The target was ribonuclease III from Methanoregulaceae, possibly a single domain of it: MTQLRSAKDLEDFIDYEFKDLKILEEARRRRAYRNEHPMENKECMDPLATLGDAVLDSIVVLKLYQEGYRSKGKITEKKIEQVKHERTRAFAEKHNLGEYILWGDGEYKQMDTIRKGKAFDAVTEALIGAIFLDAEGREKNGLKTVQEFLEKKNFFNPDS

The starting antibody Fv, with heavy (HC) and light (LC) chains each numbered sequentially, was: VH: QVQLQQSGTELVMPGASVKMSCKASGYDITSYYVHWVKQRPGQGLEWIGSINGSNGLISHNEKFKGKATLTVDESSSTAYMQLSSLTSEDSAVYFCSRHGGPGGQLPYWGQGTSVTVSS VL: DIVLTQSPAILSVSPGERVSFSCRASQNIRIALHWYQQRTNESPRLIIKYADTLESGIPSRFSGSGSGTDFTLSINSVESEDIADYYCQQAYMYPLTFGGGTKLELK

Modelled complex:
């Protein structure tokens, strides 16, 4: 049911080939779309977005620790700055991640508002969660796999 | 304000190649897809393909695979399309357009580049 | 490829009349249908997106309706500046495709 951009196109963008395509298809489906198509009986991105949020937090804190930060307050401060909604939303905008998503009809009609809100945060987070989950299922280091993806796409240095 | 400025009219021989440009201003070319559309005289619009300004990823109409080559130069904020092995069927106006986001609408258009392939 | 069939090919109307343009898709495309106006020697101009949503800066006399396979563009009171060709475009799947167009003329 892929509309404009295929799962293959997304795999090419992220430079990661999923073993379990069901995980990727869940990360590509909005709750609004699922609610409009209940007979398809498919999960939406929301659980993967929750996972991805936790994974992103872990990667950022680890990175700060490895960079030599040892103050709890300073680590927390810098983590919040790096994972704030503006960052995850900007990442989705910069890389046109919305083009790979099955949006609900109502969401398409409100896309100018949607792109400035939490839905684009969730798109980034669900993709992170999907990469992590699939890599773990392949006996790979999921955190390292996601970290390499984020570094390759300049998540931590969006202006470079 | 978003602007797309296209290169000028091309008069070319059959079998030759032509490379046209689409210079973007008023936005970051790496943040959007650039689409190319063909319009033959007195005919409708035909989508050629699109290129992602951030990584050069191309989606193209199979009809134009091998005919049209799409590139983007970030340093000059310019998208390019090269047409190869020209025939009279390639005589047309070629537009570049920037997409508006998910949903595939095309709100911004260049002025078009006219290509005439002499027989 | 998804074929968009526009009818009629030519609409001739008097100023102030209501007109409707038809676009039929060869398969269900949900609401992924956009409308463009193209005046002579100009680039296309987006007027309606997502079947029924007016693009910013477009006069409110333009409206769109439909979903699935049957779509309509309407102008409730035609003005001389509306003389143009009108195209529908689907964005449900690649390749993006356009309808053949409908030419609007004034009597």
């Amino acid at each position: 049911m892929t509309q404009l951009r295929s799962a293959k196109d997304l795999e090419d963008f992220i430079d990661y080939e999923f073993k379990d395509l069901k995980i990727l298809e869940e990360a590509r489906r909005r709750r609004a779309y699922r609610n409009e198509h209940p007979m398809e009986n498919k999960e939406c991105m929301d659980p993967l977005a929750t996972l991805g949020d936790a994974v992103l937090d872990s990667i950022v804190v680890l990175k700060l620790y490895q960079e030599g930060y040892r103050s709890k307050g300073k680590i927390t401060e810098k983590k919040i700055e790096q994972v704030k909604h503006e960052r995850t939303r900007a990442f989705a905008e910069k890389h046109n991640l919305g083009e790979y998503i099955l949006w609900g009809d109502g969401e398409y009609k409100q896309m100018d508002t949607i792109r400035k809100g939490k839905a684009f945060d969730a798109v980034t987070e669900a993709l992170i969660g999907a990469i992590f989950l699939d890599a773990e299922g392949r006996e790979k280091n999921g955190l390292k796999t996601v970290q390499e993806f984020l570094e390759k796409k300049n998540f931590f240095n969006p202006d470079s | 304000q978003v602007q797309l400025q296209q290169s000028g009219t091309e008069l070319v021989m059959p079998g030759a190649s032509v490379k046209m440009s689409c210079k973007a201003s008023g936005y970051d070319i790496t943040s959007y897809y650039v689409h190319w559309v063909k319009q033959r005289p007195g005919q409708g619009l035909e989508w050629i393909g699109s290129i992602n300004g951030s990584n050069g990823l191309i989606s193209h109409n199979e009809k134009f695979k091998g005919k049209a080559t799409l590139t983007v130069d970030e340093s000059s904020s310019t998208a390019y399309m090269q047409l190869s092995s020209l025939t009279s069927e390639d005589s047309a106006v070629y537009f570049c357009s920037r997409h508006g986001g998910p949903g595939g609408q095309l709100p911004y258009w260049g002025q078009g580049t006219s290509v005439t392939v002499s027989s | 490829d998804i074929v968009l069939t526009q009818s009629p090919a030519i609409l001739s109307v008097s100023p102030g009349e209501r007109v409707s343009f038809s676009c039929r898709a060869s398969q269900n495309i949900r609401i992924a249908l956009h409308w463009y106006q193209q005046r002579t020697n100009e680039s296309p101009r987006l007027i309606i997106k997502y079947a029924d949503t007016l693009e910013s800066g477009i006069p409110s006399r333009f409206s769109g309706s439909g979903s699935g396979t049957d779509f309509t563009l309407s102008i409730n009171s035609v003005e001389s500046e509306d003389i143009a060709d009108y195209y529908c475009q689907q964005a449900y799947m690649y390749p993006l495709t356009f309808g053949g167009g409908t030419k609007l003329e004034l009597k």

Nothing was measured experimentally; all structures and binding effects were computational predictions.

The first candidate combined HC His99Gln, LC Ile31Val and LC Met93Gln, and its predicted binding was severely impaired. Originally, HC His99 had hydrogen-bonded to target Glu99, LC Ile31 had rested against target Asp105 and Lys109, and LC Met93 had grazed target Leu4. The variant could not be placed reliably on the target, so its contacts offered no explanation.

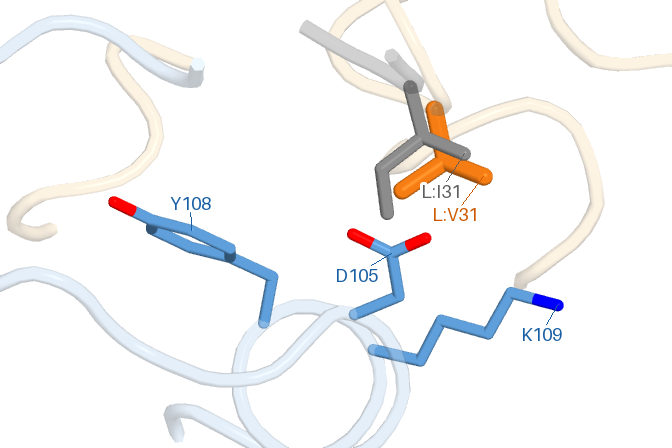
LC Ile31Val is shown with target Asp105, Tyr108 and Lys109, with the old side chain gray, the new one orange and target residues blue. The close-ups each come from a single predicted structure, whose polar contacts are dashed; the discussion ignores those that don't recur across predictions.

HC Tyr33Trp and HC Ser59Arg, when placed in the running best, shifted predicted binding very unfavorably. HC Tyr33 had lain against target Arg5, Asn96 and Glu99 and hydrogen-bonded to target Tyr100, while HC Ser59 had hydrogen-bonded to target Arg5. No dependable binding geometry emerged. A bulkier ring may have crowded the site, or the added positive charge may have repelled target Arg5.

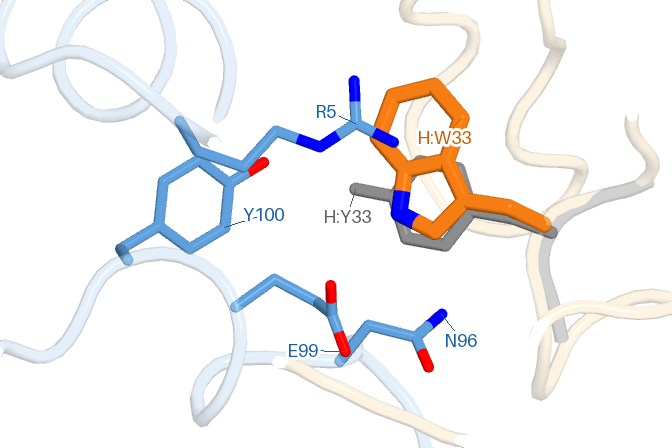
HC Tyr33Trp is overlaid on the earlier design's pose, with target Arg5, Asn96, Glu99 and Tyr100.

HC Tyr33Arg and LC Tyr94Lys were evaluated next, giving a far looser predicted binder than the running best. Both tyrosines had contacted target Arg5, and LC Tyr94 had also covered target Leu4. The new complex was too uncertain to interpret, but repulsion between the new cations and target Arg5 was a plausible cause.

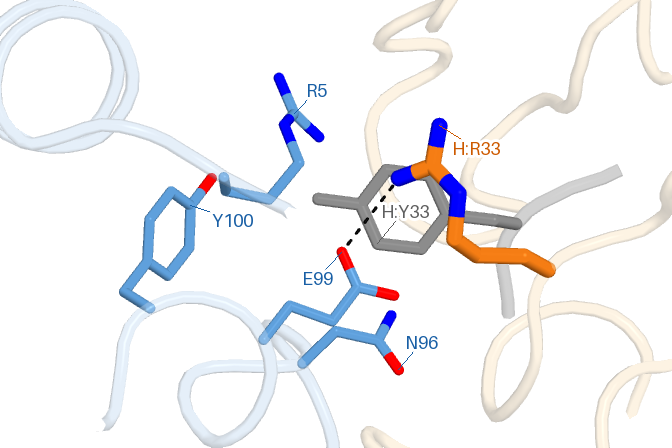
HC Tyr33Arg is shown with target Arg5, Asn96, Glu99 and Tyr100.

HC Gly100Glu with LC Thr53Val made predicted binding stronger. In CDR-H3, the glycine's backbone hydrogen bond to target Arg115 gave way to a salt bridge from the glutamate. In CDR-L2, valine packed against target Lys109, which threonine had only brushed. The binder also shifted, bringing HC Tyr33, Asn52 and Asn55 into hydrogen bonds with target Asp9, while HC Ser50 and LC Tyr94 lost theirs to target Arg5. Charge pairing and nonpolar contact with the lysine's long side chain may both have helped. This candidate became the running best.

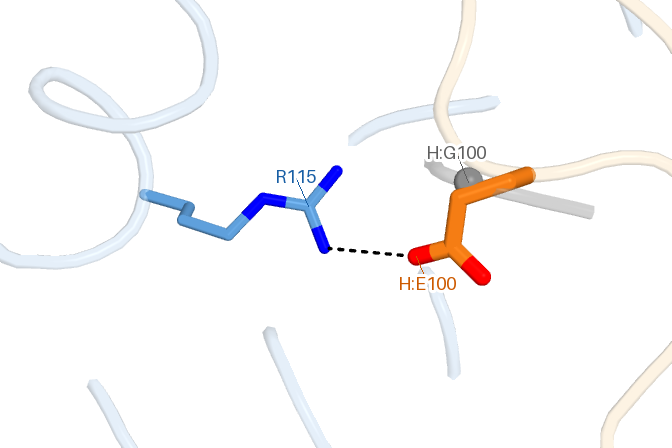
HC Gly100Glu is shown with target Arg115.

With HC Leu57Pro and HC Gly103Ala, the modelled association seemed to deteriorate. The alanine gained packing against target Tyr108, and HC position 57 traded glancing contact with target Asp9 and Asp12 for a similar touch on target Arg5. However, the hydrogen bonds to target Asp9 disappeared, perhaps because proline constrained the CDR-H2 backbone. Neither mutation was kept.

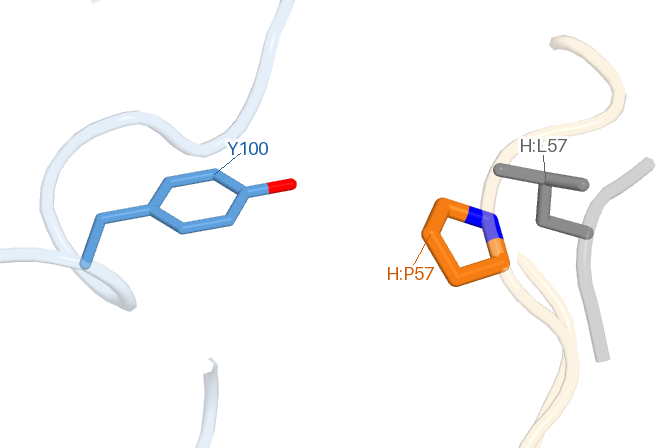
HC Leu57Pro is shown with target Tyr100, with the old binder overlaid on the new pose.

In predicted binding, the variant carrying HC His99Glu and LC Ile31Asn was greatly impaired. The histidine had contacted target Leu4 and Glu99, whereas the glutamate found no stable partner. The binder adopted a different pose, in which LC position 31 left target Asp105 and Lys109 to hydrogen-bond with target Asp20 and the Leu21 backbone. An acid facing target Glu99 may have disfavored the original arrangement.

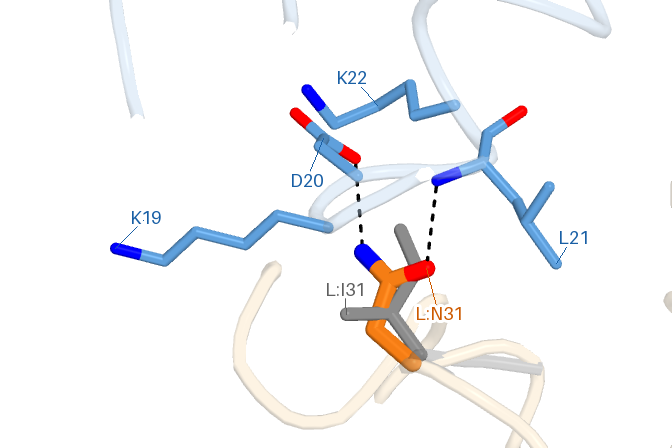
LC Ile31Asn is shown with target Lys19, Asp20, Leu21 and Lys22, with the old binder overlaid on the new pose.

Introducing HC Asn55Ala and HC Leu57Ile into the running best shifted computed binding unfavorably. Isoleucine sat more closely against target Asp9 than leucine had, but alanine could not replace the asparagine's hydrogen bond to that residue, and HC Asn52 lost its bond as well. Nonpolar packing was probably poor compensation beside a carboxylate.

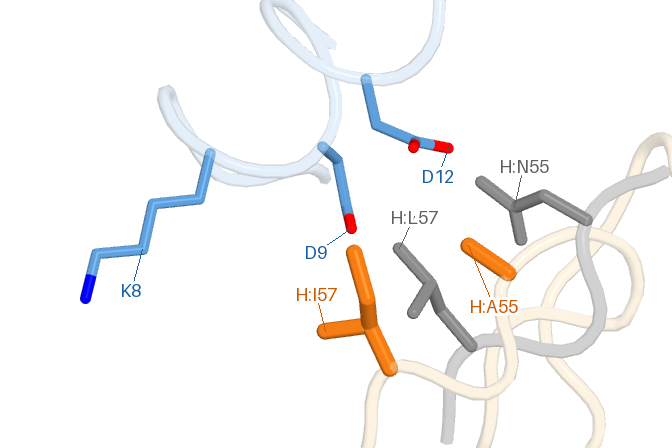
HC Leu57Ile and HC Asn55Ala are shown with target Lys8, Asp9 and Asp12.

The next candidate, HC Tyr32Asn with HC Tyr33Asn, was predicted to bind about as tightly as the running best. In CDR-H1, position 32 remained peripheral, while position 33 exchanged contacts with target Arg5 and Asp9 for a hydrogen bond to target Glu99. The other bonds to target Asp9 were lost, but HC Leu57 and LC Tyr94 closed against target Arg5, possibly making up for the missing ring. The pair was not retained.

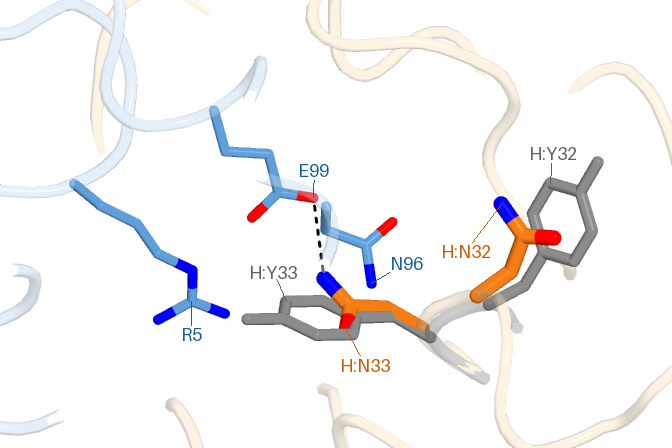
HC Tyr33Asn and HC Tyr32Asn are shown with target Arg5, Asn96 and Glu99, with the old binder overlaid on the new pose.

HC His99Arg with LC Arg30Thr made predicted binding much weaker. The new arginine formed a salt bridge to target Glu99, but the binder shifted and lost its bonds to target Asp9. LC Arg30 had paired with target Glu36 and Asp105, hydrogen-bonded to the target Trp103 backbone and leaned on target Tyr33 and His37; threonine merely skimmed target Met1 and Asp105. Removing a long cation from this acidic patch was a likely cost, although the mutations were not separated.

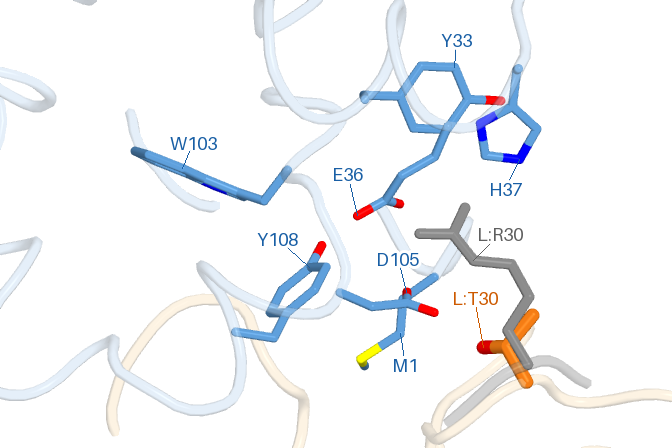
LC Arg30Thr is shown with target residues including Tyr33, Glu36, His37, Trp103 and Asp105.

With HC Ser54His, HC Asn55Gln and HC Gly104Ala, the modelled association seemed to improve. The histidine lightly touched target Lys94, where serine had made no lasting contact, the glutamine gave up the asparagine's bond to target Asp9, and the alanine, like glycine, only grazed target Leu4. These contacts explained little. The gain may have come from a shift in pose, which sacrificed the other bonds to target Asp9 but set HC Tyr33 against target Asn96, HC Pro102 against target Gly98 and HC Ser59 in a hydrogen bond with target Arg5. All three mutations were carried forward.

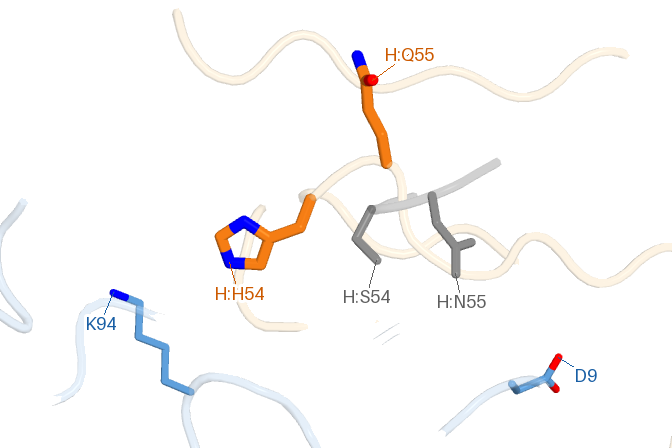
HC Asn55Gln and HC Ser54His are shown with target Asp9 and Lys94.

Binding-wise, the variant with HC Pro102Ala and LC Tyr50His was predicted to be strongly impaired. The proline had nestled among target Gly98, Trp103, Met111 and Phe120, and alanine no longer reached the phenylalanine. The histidine kept the tyrosine's contact with target Tyr108, adding a hydrogen bond to its backbone and contact with target Lys109. Reduced hydrophobic burial or a more flexible CDR-H3 may have mattered, but the contact changes were modest for so large a decline.

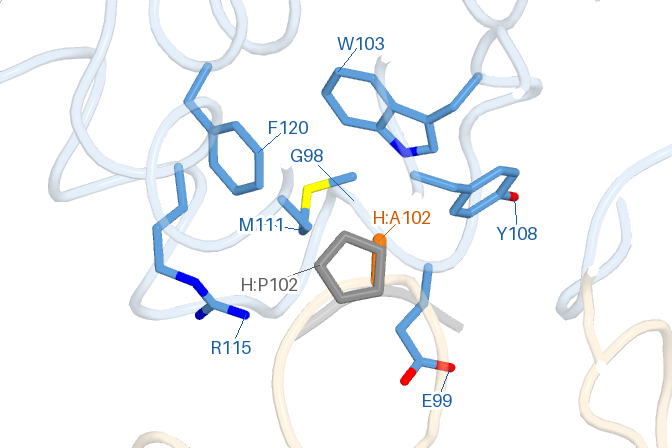
HC Pro102Ala is shown with target residues including Gly98, Trp103, Met111 and Phe120.

HC His99Gln and LC Ala32Leu, when placed in the running best, shifted predicted binding favorably. Glutamine preserved the hydrogen bond to target Glu99. Leucine reached target Tyr108 from a CDR-L1 position that had lacked a stable contact, and LC Tyr50 gained packing against target Met111. Fuller coverage of this nonpolar surface was a plausible source of the gain. Both mutations were kept.

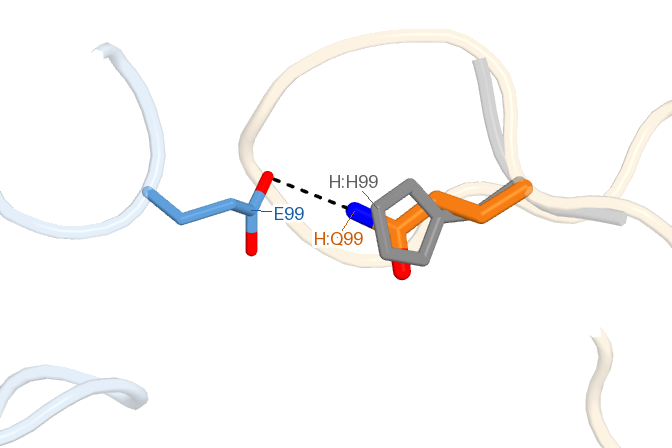
HC His99Gln is shown with target Glu99.

HC Tyr33Phe and LC Tyr92Phe were then evaluated, and the resulting binder was computed to be about as tight as the running best. The HC ring still lay against target Arg5, Asn96 and Glu99, and the LC ring against target Thr2, suggesting that the hydroxyls contributed little here. The running best kept its tyrosines.

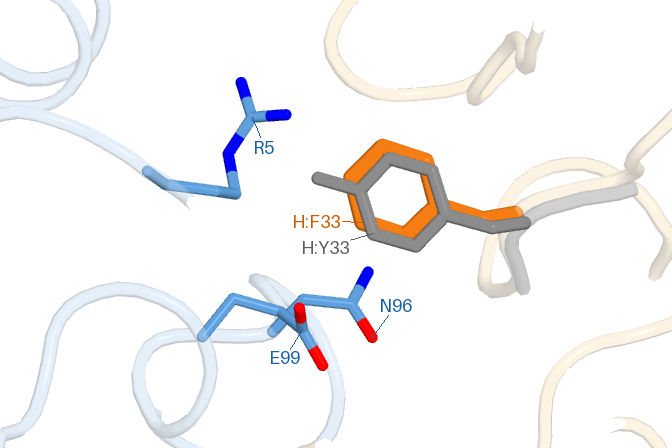
HC Tyr33Phe is shown with target Arg5, Asn96 and Glu99.

HC Asn52Leu with LC Ile31Val made essentially no difference to predicted binding. Leucine firmed up a marginal contact with target Asn96, and HC Leu57 settled against target Arg5, without evident benefit. Valine, also branched and nonpolar, preserved the isoleucine's contacts with target Asp105, Tyr108 and Lys109. Neither mutation was adopted.

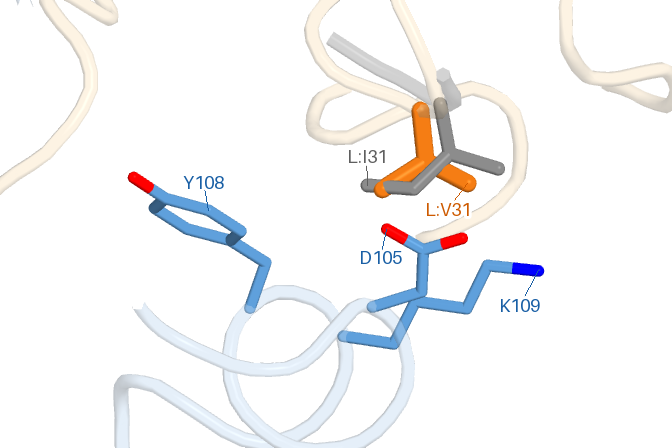
LC Ile31Val is shown with target Asp105, Tyr108 and Lys109.

The overall best design carried HC Ser54His, Asn55Gln, His99Gln, Gly100Glu and Gly104Ala, together with LC Ala32Leu and Thr53Val. It was predicted to bind far better than the starting Fv, through a confidently modelled interface. Its sequence was: VH: QVQLQQSGTELVMPGASVKMSCKASGYDITSYYVHWVKQRPGQGLEWIGSINGHQGLISHNEKFKGKATLTVDESSSTAYMQLSSLTSEDSAVYFCSRQEGPGAQLPYWGQGTSVTVSS VL: DIVLTQSPAILSVSPGERVSFSCRASQNIRILLHWYQQRTNESPRLIIKYADVLESGIPSRFSGSGSGTDFTLSINSVESEDIADYYCQQAYMYPLTFGGGTKLELK

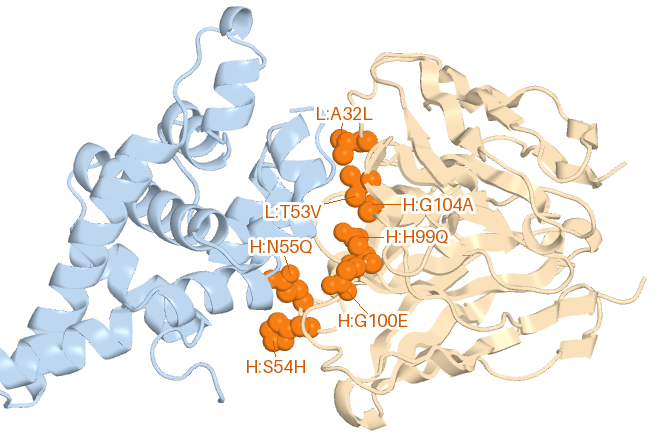
The final complex is shown with the target pale blue, the binder pale orange and side chains that differ from the start as orange spheres.

Overall, the predictions favored complementary charges around a nonpolar center, although every mutation was tested alongside others and individual roles remained inferences. HC Glu100 paired with target Arg115, LC Arg30 with target Asp105, LC Lys49 with target Asp112 and LC Asp52 with target Lys109. HC Pro102 covered target Gly98, Met111 and Phe120, while aliphatic residues at LC 31, 32 and 53 joined LC Tyr50 around target Tyr108 and Lys109. Target Glu99 was suited by a hydrogen-bond donor at HC 99, either glutamine or histidine, and target Arg5 by the hydroxyl-bearing HC Ser50, HC Ser59 and LC Tyr94. HC 33 accommodated tyrosine, phenylalanine or asparagine.

The predictions disfavored candidates that placed positive charge near target Arg5, charged HC 99, put proline at HC 57, replaced LC Arg30, or changed HC Pro102 and LC Tyr50 together. Hydrogen bonds to target Asp9 appeared expendable when other contacts compensated. LC Met93Gln was also best avoided, since its companion mutations were tolerated in later backgrounds, leaving it the main suspect in the first candidate.